Engineer: A helical lysine on our target, a Campylobacter type II secretion system protein, touches both CDR1 and CDR3 of the starting nanobody.

The target sequence is: MNFNDILAGLGYTPNDALVDQAKRILSNADLDDAKISHILALNEKLKVFSGFVAMSNSEDVFKIKCESASKEDKDGFNDLVKEWASKYRFKVKKLDGKETYYVLGWE

The nanobody starts as: QVQLVESGGGSVQAGGSLRLSCAASGSINDNYPLGWYRQAPGKQRELVAAIASLGILLYADFVKGRFTISRDNAKNTVYLQMNSLKPEDTAVYYCKAVTERNPGRIRFEKYWGQGTQVTVSS

Computed backbone of the complex, before any changes:
Amino acid sequence: MNFNDILAGLGYTPNDALVDQAKRILSNADLDDAKISHILALNEKLKVFSGFVAMSNSEDVFKIKCESASKEDKDGFNDLVKEWASKYRFKVKKLDGKETYYVLGWE
Amino acid sequence: QVQLVESGGGSVQAGGSLRLSCAASGSINDNYPLGWYRQAPGKQRELVAAIASLGILLYADFVKGRFTISRDNAKNTVYLQMNSLKPEDTAVYYCKAVTERNPGRIRFEKYWGQGTQVTVSS
């Protein structure tokens, strides 16, 4: 899977800067094609709860974020991320006070 | 801008079946998540099943293969086939749609139906 396809799958219009950012993120978290496919599938599932995967603006990581303030969406979002990370053995860190996770790697 | 109308609720004895329908109208396309939630008295509203983007299916653990969600894109309608119904399935069932306002900009709009009552007697 090429970087343009990864970026398009996350809703970006690819350019050289975004490709470079994606390269650093994949390298930092040691993400292979199988892990990337799981992340792209998660992105689509998250939309049920107004959630998404994006490249962080402040760190070279993928973030998983929920846009909804409602309890049912936040609960569904958090449950989905926890089950997903456990199932595919991703290392995630939830940011304090935010409905946001960083994807740090995998085990 | 999106309206959701549920139908198919009613009363049934335990072990019975019901088929819920949710007709969507307005500014909606084939790729928006559509799904079912339920709320029993004194409980929080919870996901039952959804068809996410790209046709990816989500089911709550309590479904255990008893319910099947499906979509007829020509009619903009999502269905929930509920088999082997139990008294604990008694709830108001709500249809939900989630739309994106602008691709590449993450902004979601949520729409709910008014609900349809499902009552399962023992």

Analyst: That is target K47, numbering each chain sequentially rather than by an antibody scheme. All structures and outcomes here are computed, so experiments might disagree.

Engineer: Does changing the binder with S53L, L58F and F108V strengthen its predicted hold?

Analyst: No, predicted binding gets far weaker. Originally, CDR2's S53 hydrogen-bonds to target E44 and L58 rests on K45 and V48, while CDR3's F108 lies against K47, S50, G51, F52 and E67. The mutant has no reliable pose, so the changes can't be judged separately.

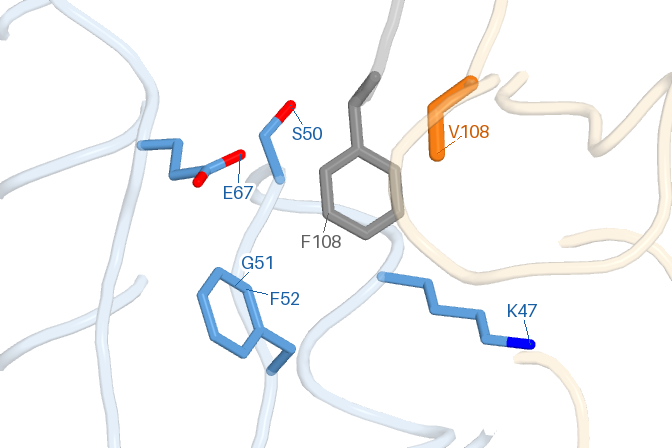
F108V beside target K47, S50, G51, F52 and E67, with the old side chain gray, the new orange and the target blue. Dashes in these pictures mark polar contacts in a single prediction; only those that persist from model to model count as bonds in the text.

Engineer: Would E100Y in CDR3 be expected to raise or lower binding?

Analyst: It is predicted to raise it, making this the best design so far. Tyrosine gives up the salt bridge to target K47 but still packs there, and F108 loses a backbone hydrogen bond to E67. A ring may suit lysine's long hydrocarbon stem better than glutamate does.

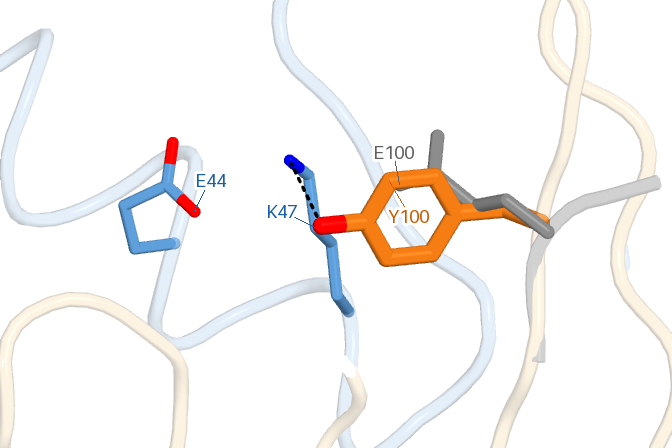
E100Y near target E44 and K47.

Engineer: Keeping Y100, do L54A, G104S and F108V make the modelled binder less sticky?

Analyst: Yes, far less in the prediction. Position 54 loses its faint touch on target E44, and S104 meets Y12 where glycine grazed G11. V108 keeps only S50 from the ring's broad footprint, and framework W112 leaves E72.

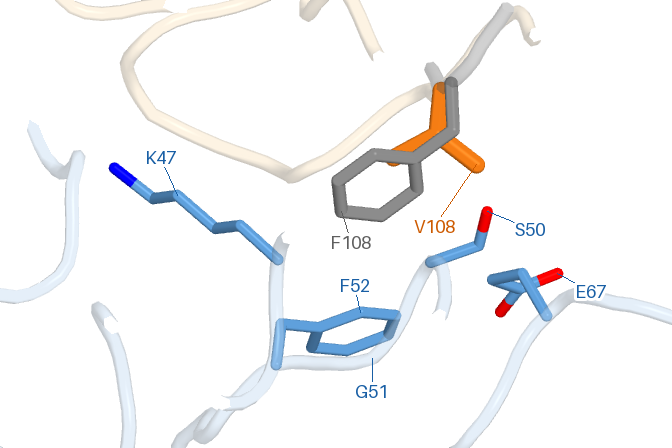
F108V with target K47, S50, G51, F52 and E67.

Engineer: Do L58M, V98L and F108L strengthen the computed hold?

Analyst: No, modelled binding gets far weaker. Binder L58 and V98 both sat against target V48, and F108 covered the neighboring patch. The replacements stay hydrophobic but differ in shape, and no dependable pose emerges to show which matters.

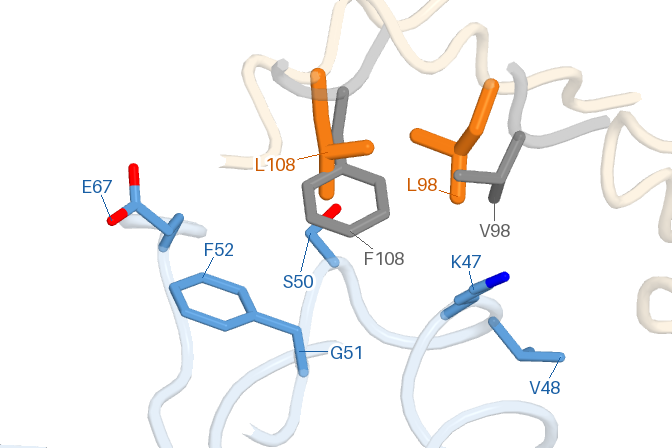
F108L and V98L among target K47, V48, S50, G51, F52 and E67.

Engineer: Would I56G, V98L and G104R be predicted to raise or lower binding?

Analyst: Lower it sharply, by prediction. Glycine removes the CDR2 side chain lying on target A41, E44 and K45, leucine adds bulk by V48, and arginine replaces a glycine near G11. The pose is again uncertain, leaving the cause open.

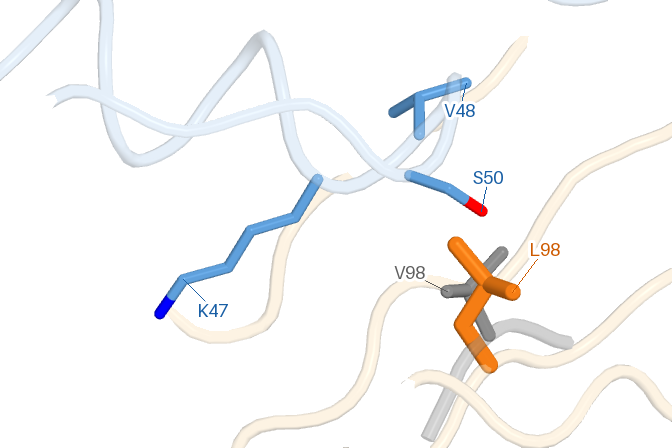
V98L near target K47, V48 and S50.

Engineer: Is the binder expected to be less sticky with F108V alone?

Analyst: Yes, it is predicted to be far less sticky. Valine hardly reaches target S50 and leaves the rest of the patch. W112 loses E72, although Y100 gains a hydrogen bond to K47's backbone. This change suffices for a large loss, probably because valine can't span what the ring covered.

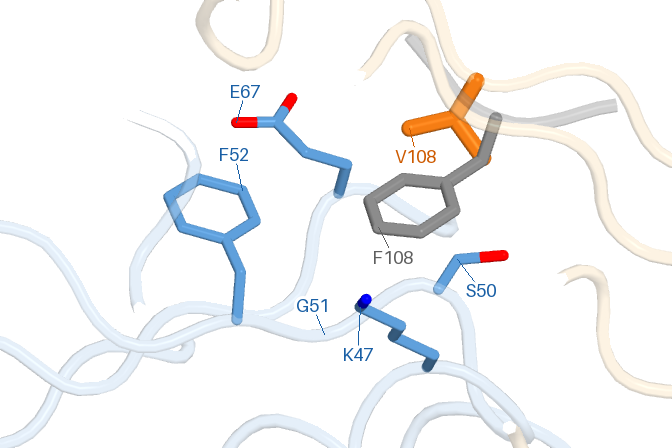
F108V against target K47, S50, G51, F52 and E67.

Engineer: Does F108H strengthen the predicted hold?

Analyst: No, computed binding gets far weaker. Histidine hydrogen-bonds to target S50 and touches E67, but misses K47, G51 and F52. A smaller, polar ring apparently can't replace phenylalanine's broad nonpolar face.

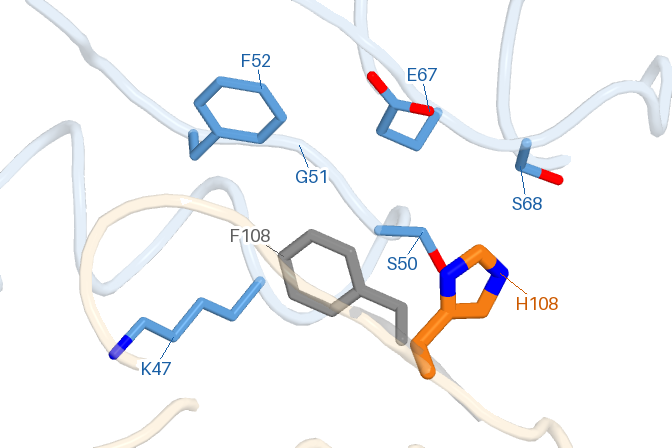
F108H with target K47, S50, G51, F52, E67 and S68.

Engineer: Would E109T be expected to raise or lower binding?

Analyst: Neither; it would likely leave predicted binding unchanged, so E109 stays. This CDR3 position makes no lasting target contact with either side chain.

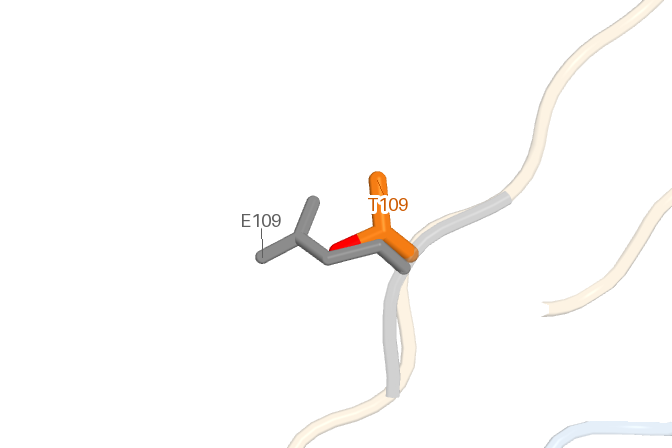
E109T, with no target residue close enough to draw.

Engineer: Is L58F alone predicted to make the binder less sticky?

Analyst: Yes, less sticky in the model. The ring meets target F49 instead of K45 and V48, and framework Q44 loses target K71. The extra bulk may fit poorly against the helix.

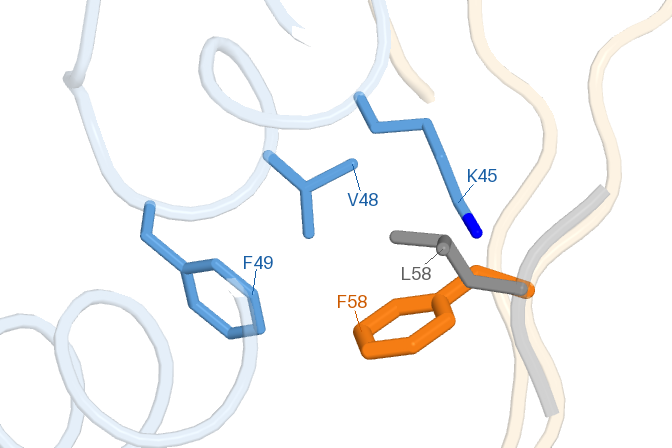
L58F near target K45, V48 and F49.

Engineer: Does P33A in CDR1 strengthen the modelled hold?

Analyst: Yes, it strengthens predicted binding and joins Y100 in the best design so far. Alanine touches target K47 and V48 just as proline did, but its surroundings shift. Binder N31 hydrogen-bonds to K47, Y37 meets E72 and A52 meets E44, while the Q44–K71, S53–E44 and L58–V48 contacts go. Removing proline's rigid ring may let the loops settle better.

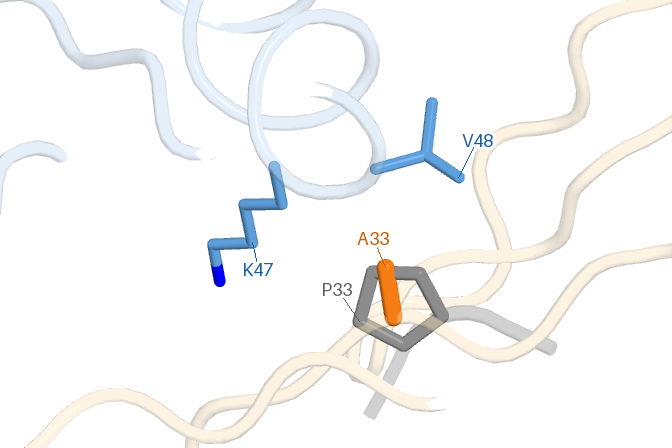
P33A beside target K47 and V48.

Engineer: From there, would A50G in CDR2 be expected to raise or lower binding?

Analyst: Lower it, according to the prediction. Alanine's methyl group rested on target V48, and glycine has nothing to put there. Framework L47 picks up V48, but Y37 loses E72. Even one methyl seems to matter around this valine.

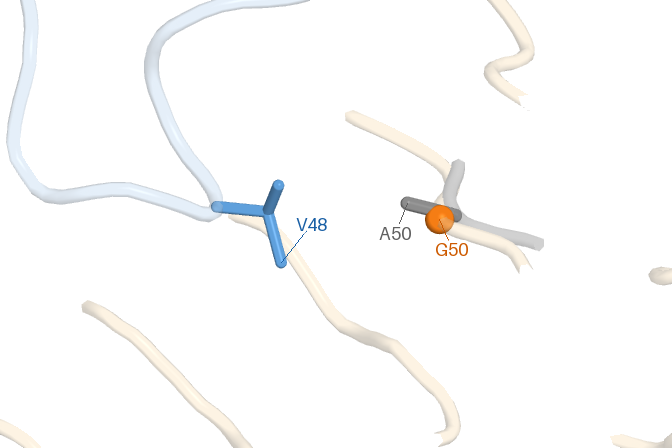
A50G next to target V48.

Engineer: Do Y32N, A52K and I56W make the modelled binder less sticky?

Analyst: Yes, it is expected to be less sticky. K52 adds a salt bridge to target E44, but N32 loses tyrosine's light touch on K47, and W56 contacts A41 and E44 rather than E44 and K45. F108 regains K47, while hydrogen bonds from N31, S53 and L54 disappear. No single change can be blamed.

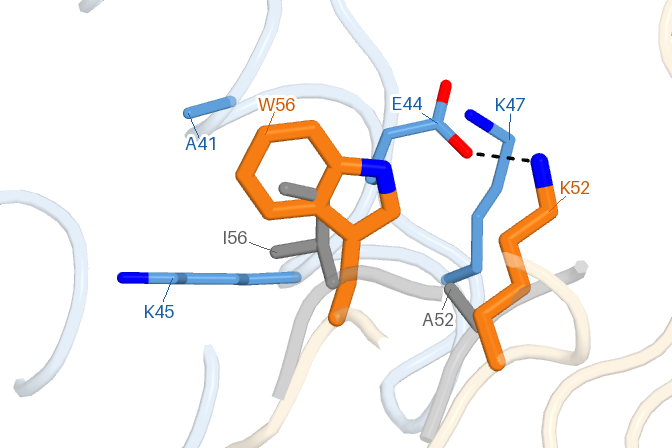
I56W and A52K with target A41, E44, K45 and K47.

Engineer: Does S53R strengthen the computed hold?

Analyst: No, predicted binding stays roughly where it was, so serine remains. Arginine trades serine's hydrogen bond, now to target K47, for a salt bridge with E44. N31 loses K47 and L54 loses E44, so gains and losses may cancel.

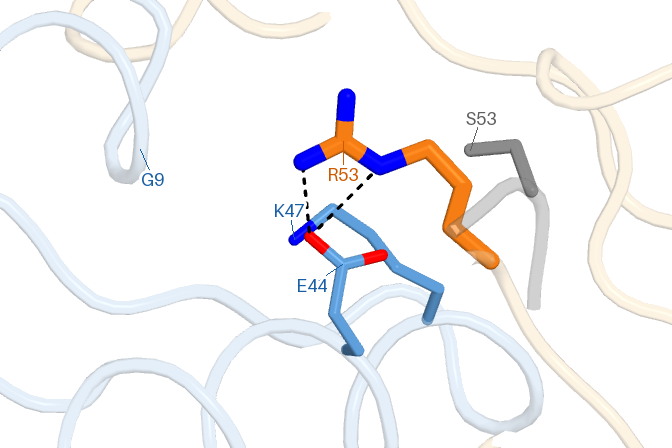
S53R near target G9, E44 and K47.

Engineer: Would L54F, Y100F and K110P be predicted to raise or lower binding?

Analyst: Lower it greatly, the model suggests. F54 and F100 still touch target E44 and K47, but lose hydrogen bonds to E44 and to the K47 and G51 backbone, respectively. Proline removes CDR3 K110's hydrogen bond to S68 and salt bridge to D73. That loss is a plausible cause, though it isn't isolated.

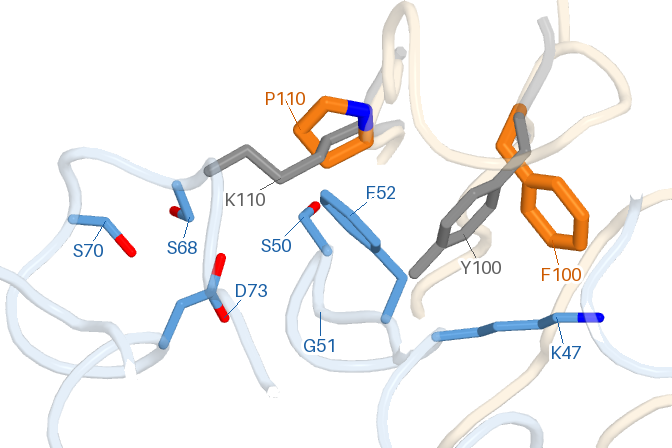
Y100F and K110P with target K47, S50, G51, F52, S68, S70 and D73.

Engineer: Are S53R, Y100F and P103G expected to make the binder less sticky?

Analyst: No, it is predicted to be stickier, and all three enter the best design so far. R53 pairs with target E44 despite K47's positive charge nearby, and F100 stays on K47 without tyrosine's hydrogen bonds. G103 brushes G11, which proline didn't, and binder N102, I56 and V98 gain G11, A41 and K47, respectively. A more flexible CDR3 may help, but the credit belongs to the combination.

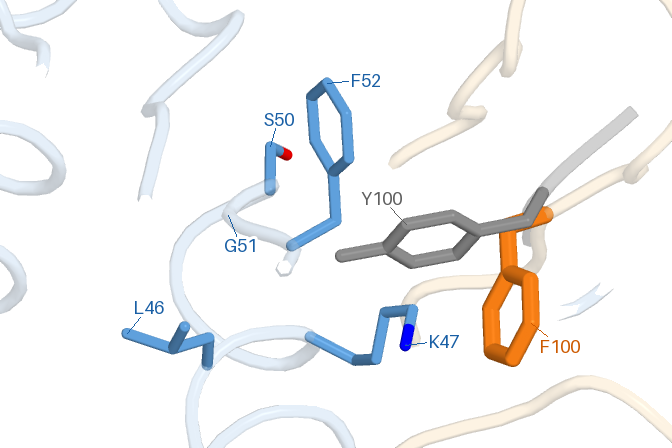
Y100F among target L46, K47, S50, G51 and F52.

Engineer: Do N29D, R53P and K110D strengthen the modelled hold?

Analyst: No, predicted binding gets far weaker. Position 29 stays clear of the target, and P53 touches E44 and K47 but can't form arginine's salt bridge. D110 loses S68 and puts a negative charge beside target D73. Repulsion probably contributes, though the other changes may too.

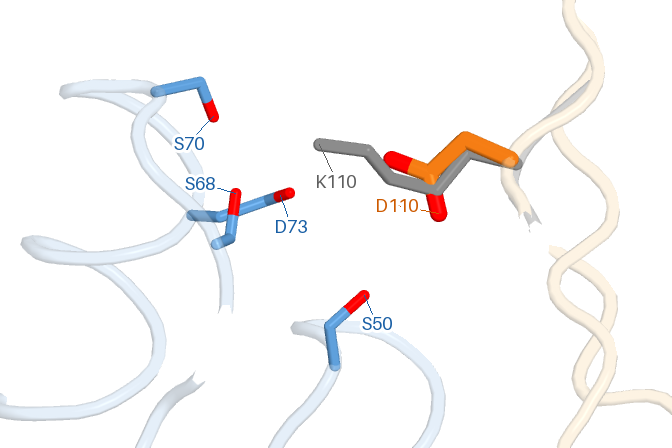
K110D near target S50, S68, S70 and D73.

Engineer: Which design is best overall?

Analyst: The one carrying P33A, S53R, E100F and P103G, with a confidently modelled interface and far better predicted binding than the start.

Its sequence is: QVQLVESGGGSVQAGGSLRLSCAASGSINDNYALGWYRQAPGKQRELVAAIARLGILLYADFVKGRFTISRDNAKNTVYLQMNSLKPEDTAVYYCKAVTFRNGGRIRFEKYWGQGTQVTVSS

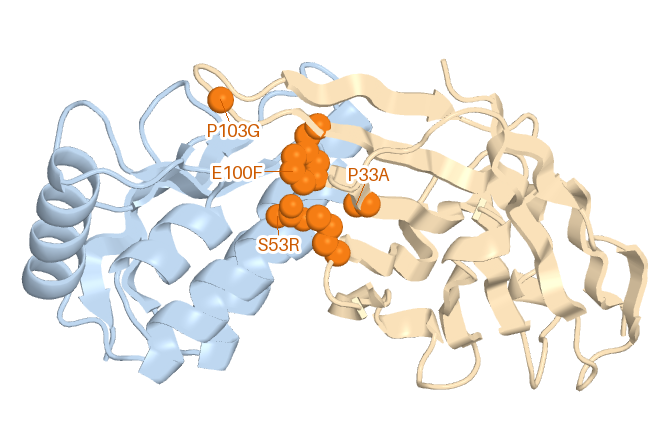
The final complex, target pale blue and binder pale orange, with side chains that differ from the start as orange spheres.

Engineer: So what does this target want from a binder?

Analyst: The predictions favor phenylalanine at binder 108 across target K47, S50, F52 and E67, and an aromatic ring at 100 against K47. Around target V48 they favor compact nonpolar residues: A33, A50 and V98. I56 and L58 extend that packing, while binder R45, K96 and K110 pair positive charges with target E72 and D73. R53 pairs with E44, though it brings no clear gain alone.

They disfavor valine or histidine at 108, glycine at 50 and phenylalanine at 58. With less certainty, since those changes come in groups, they also argue against leucine at 98 and against proline or an acid at 110.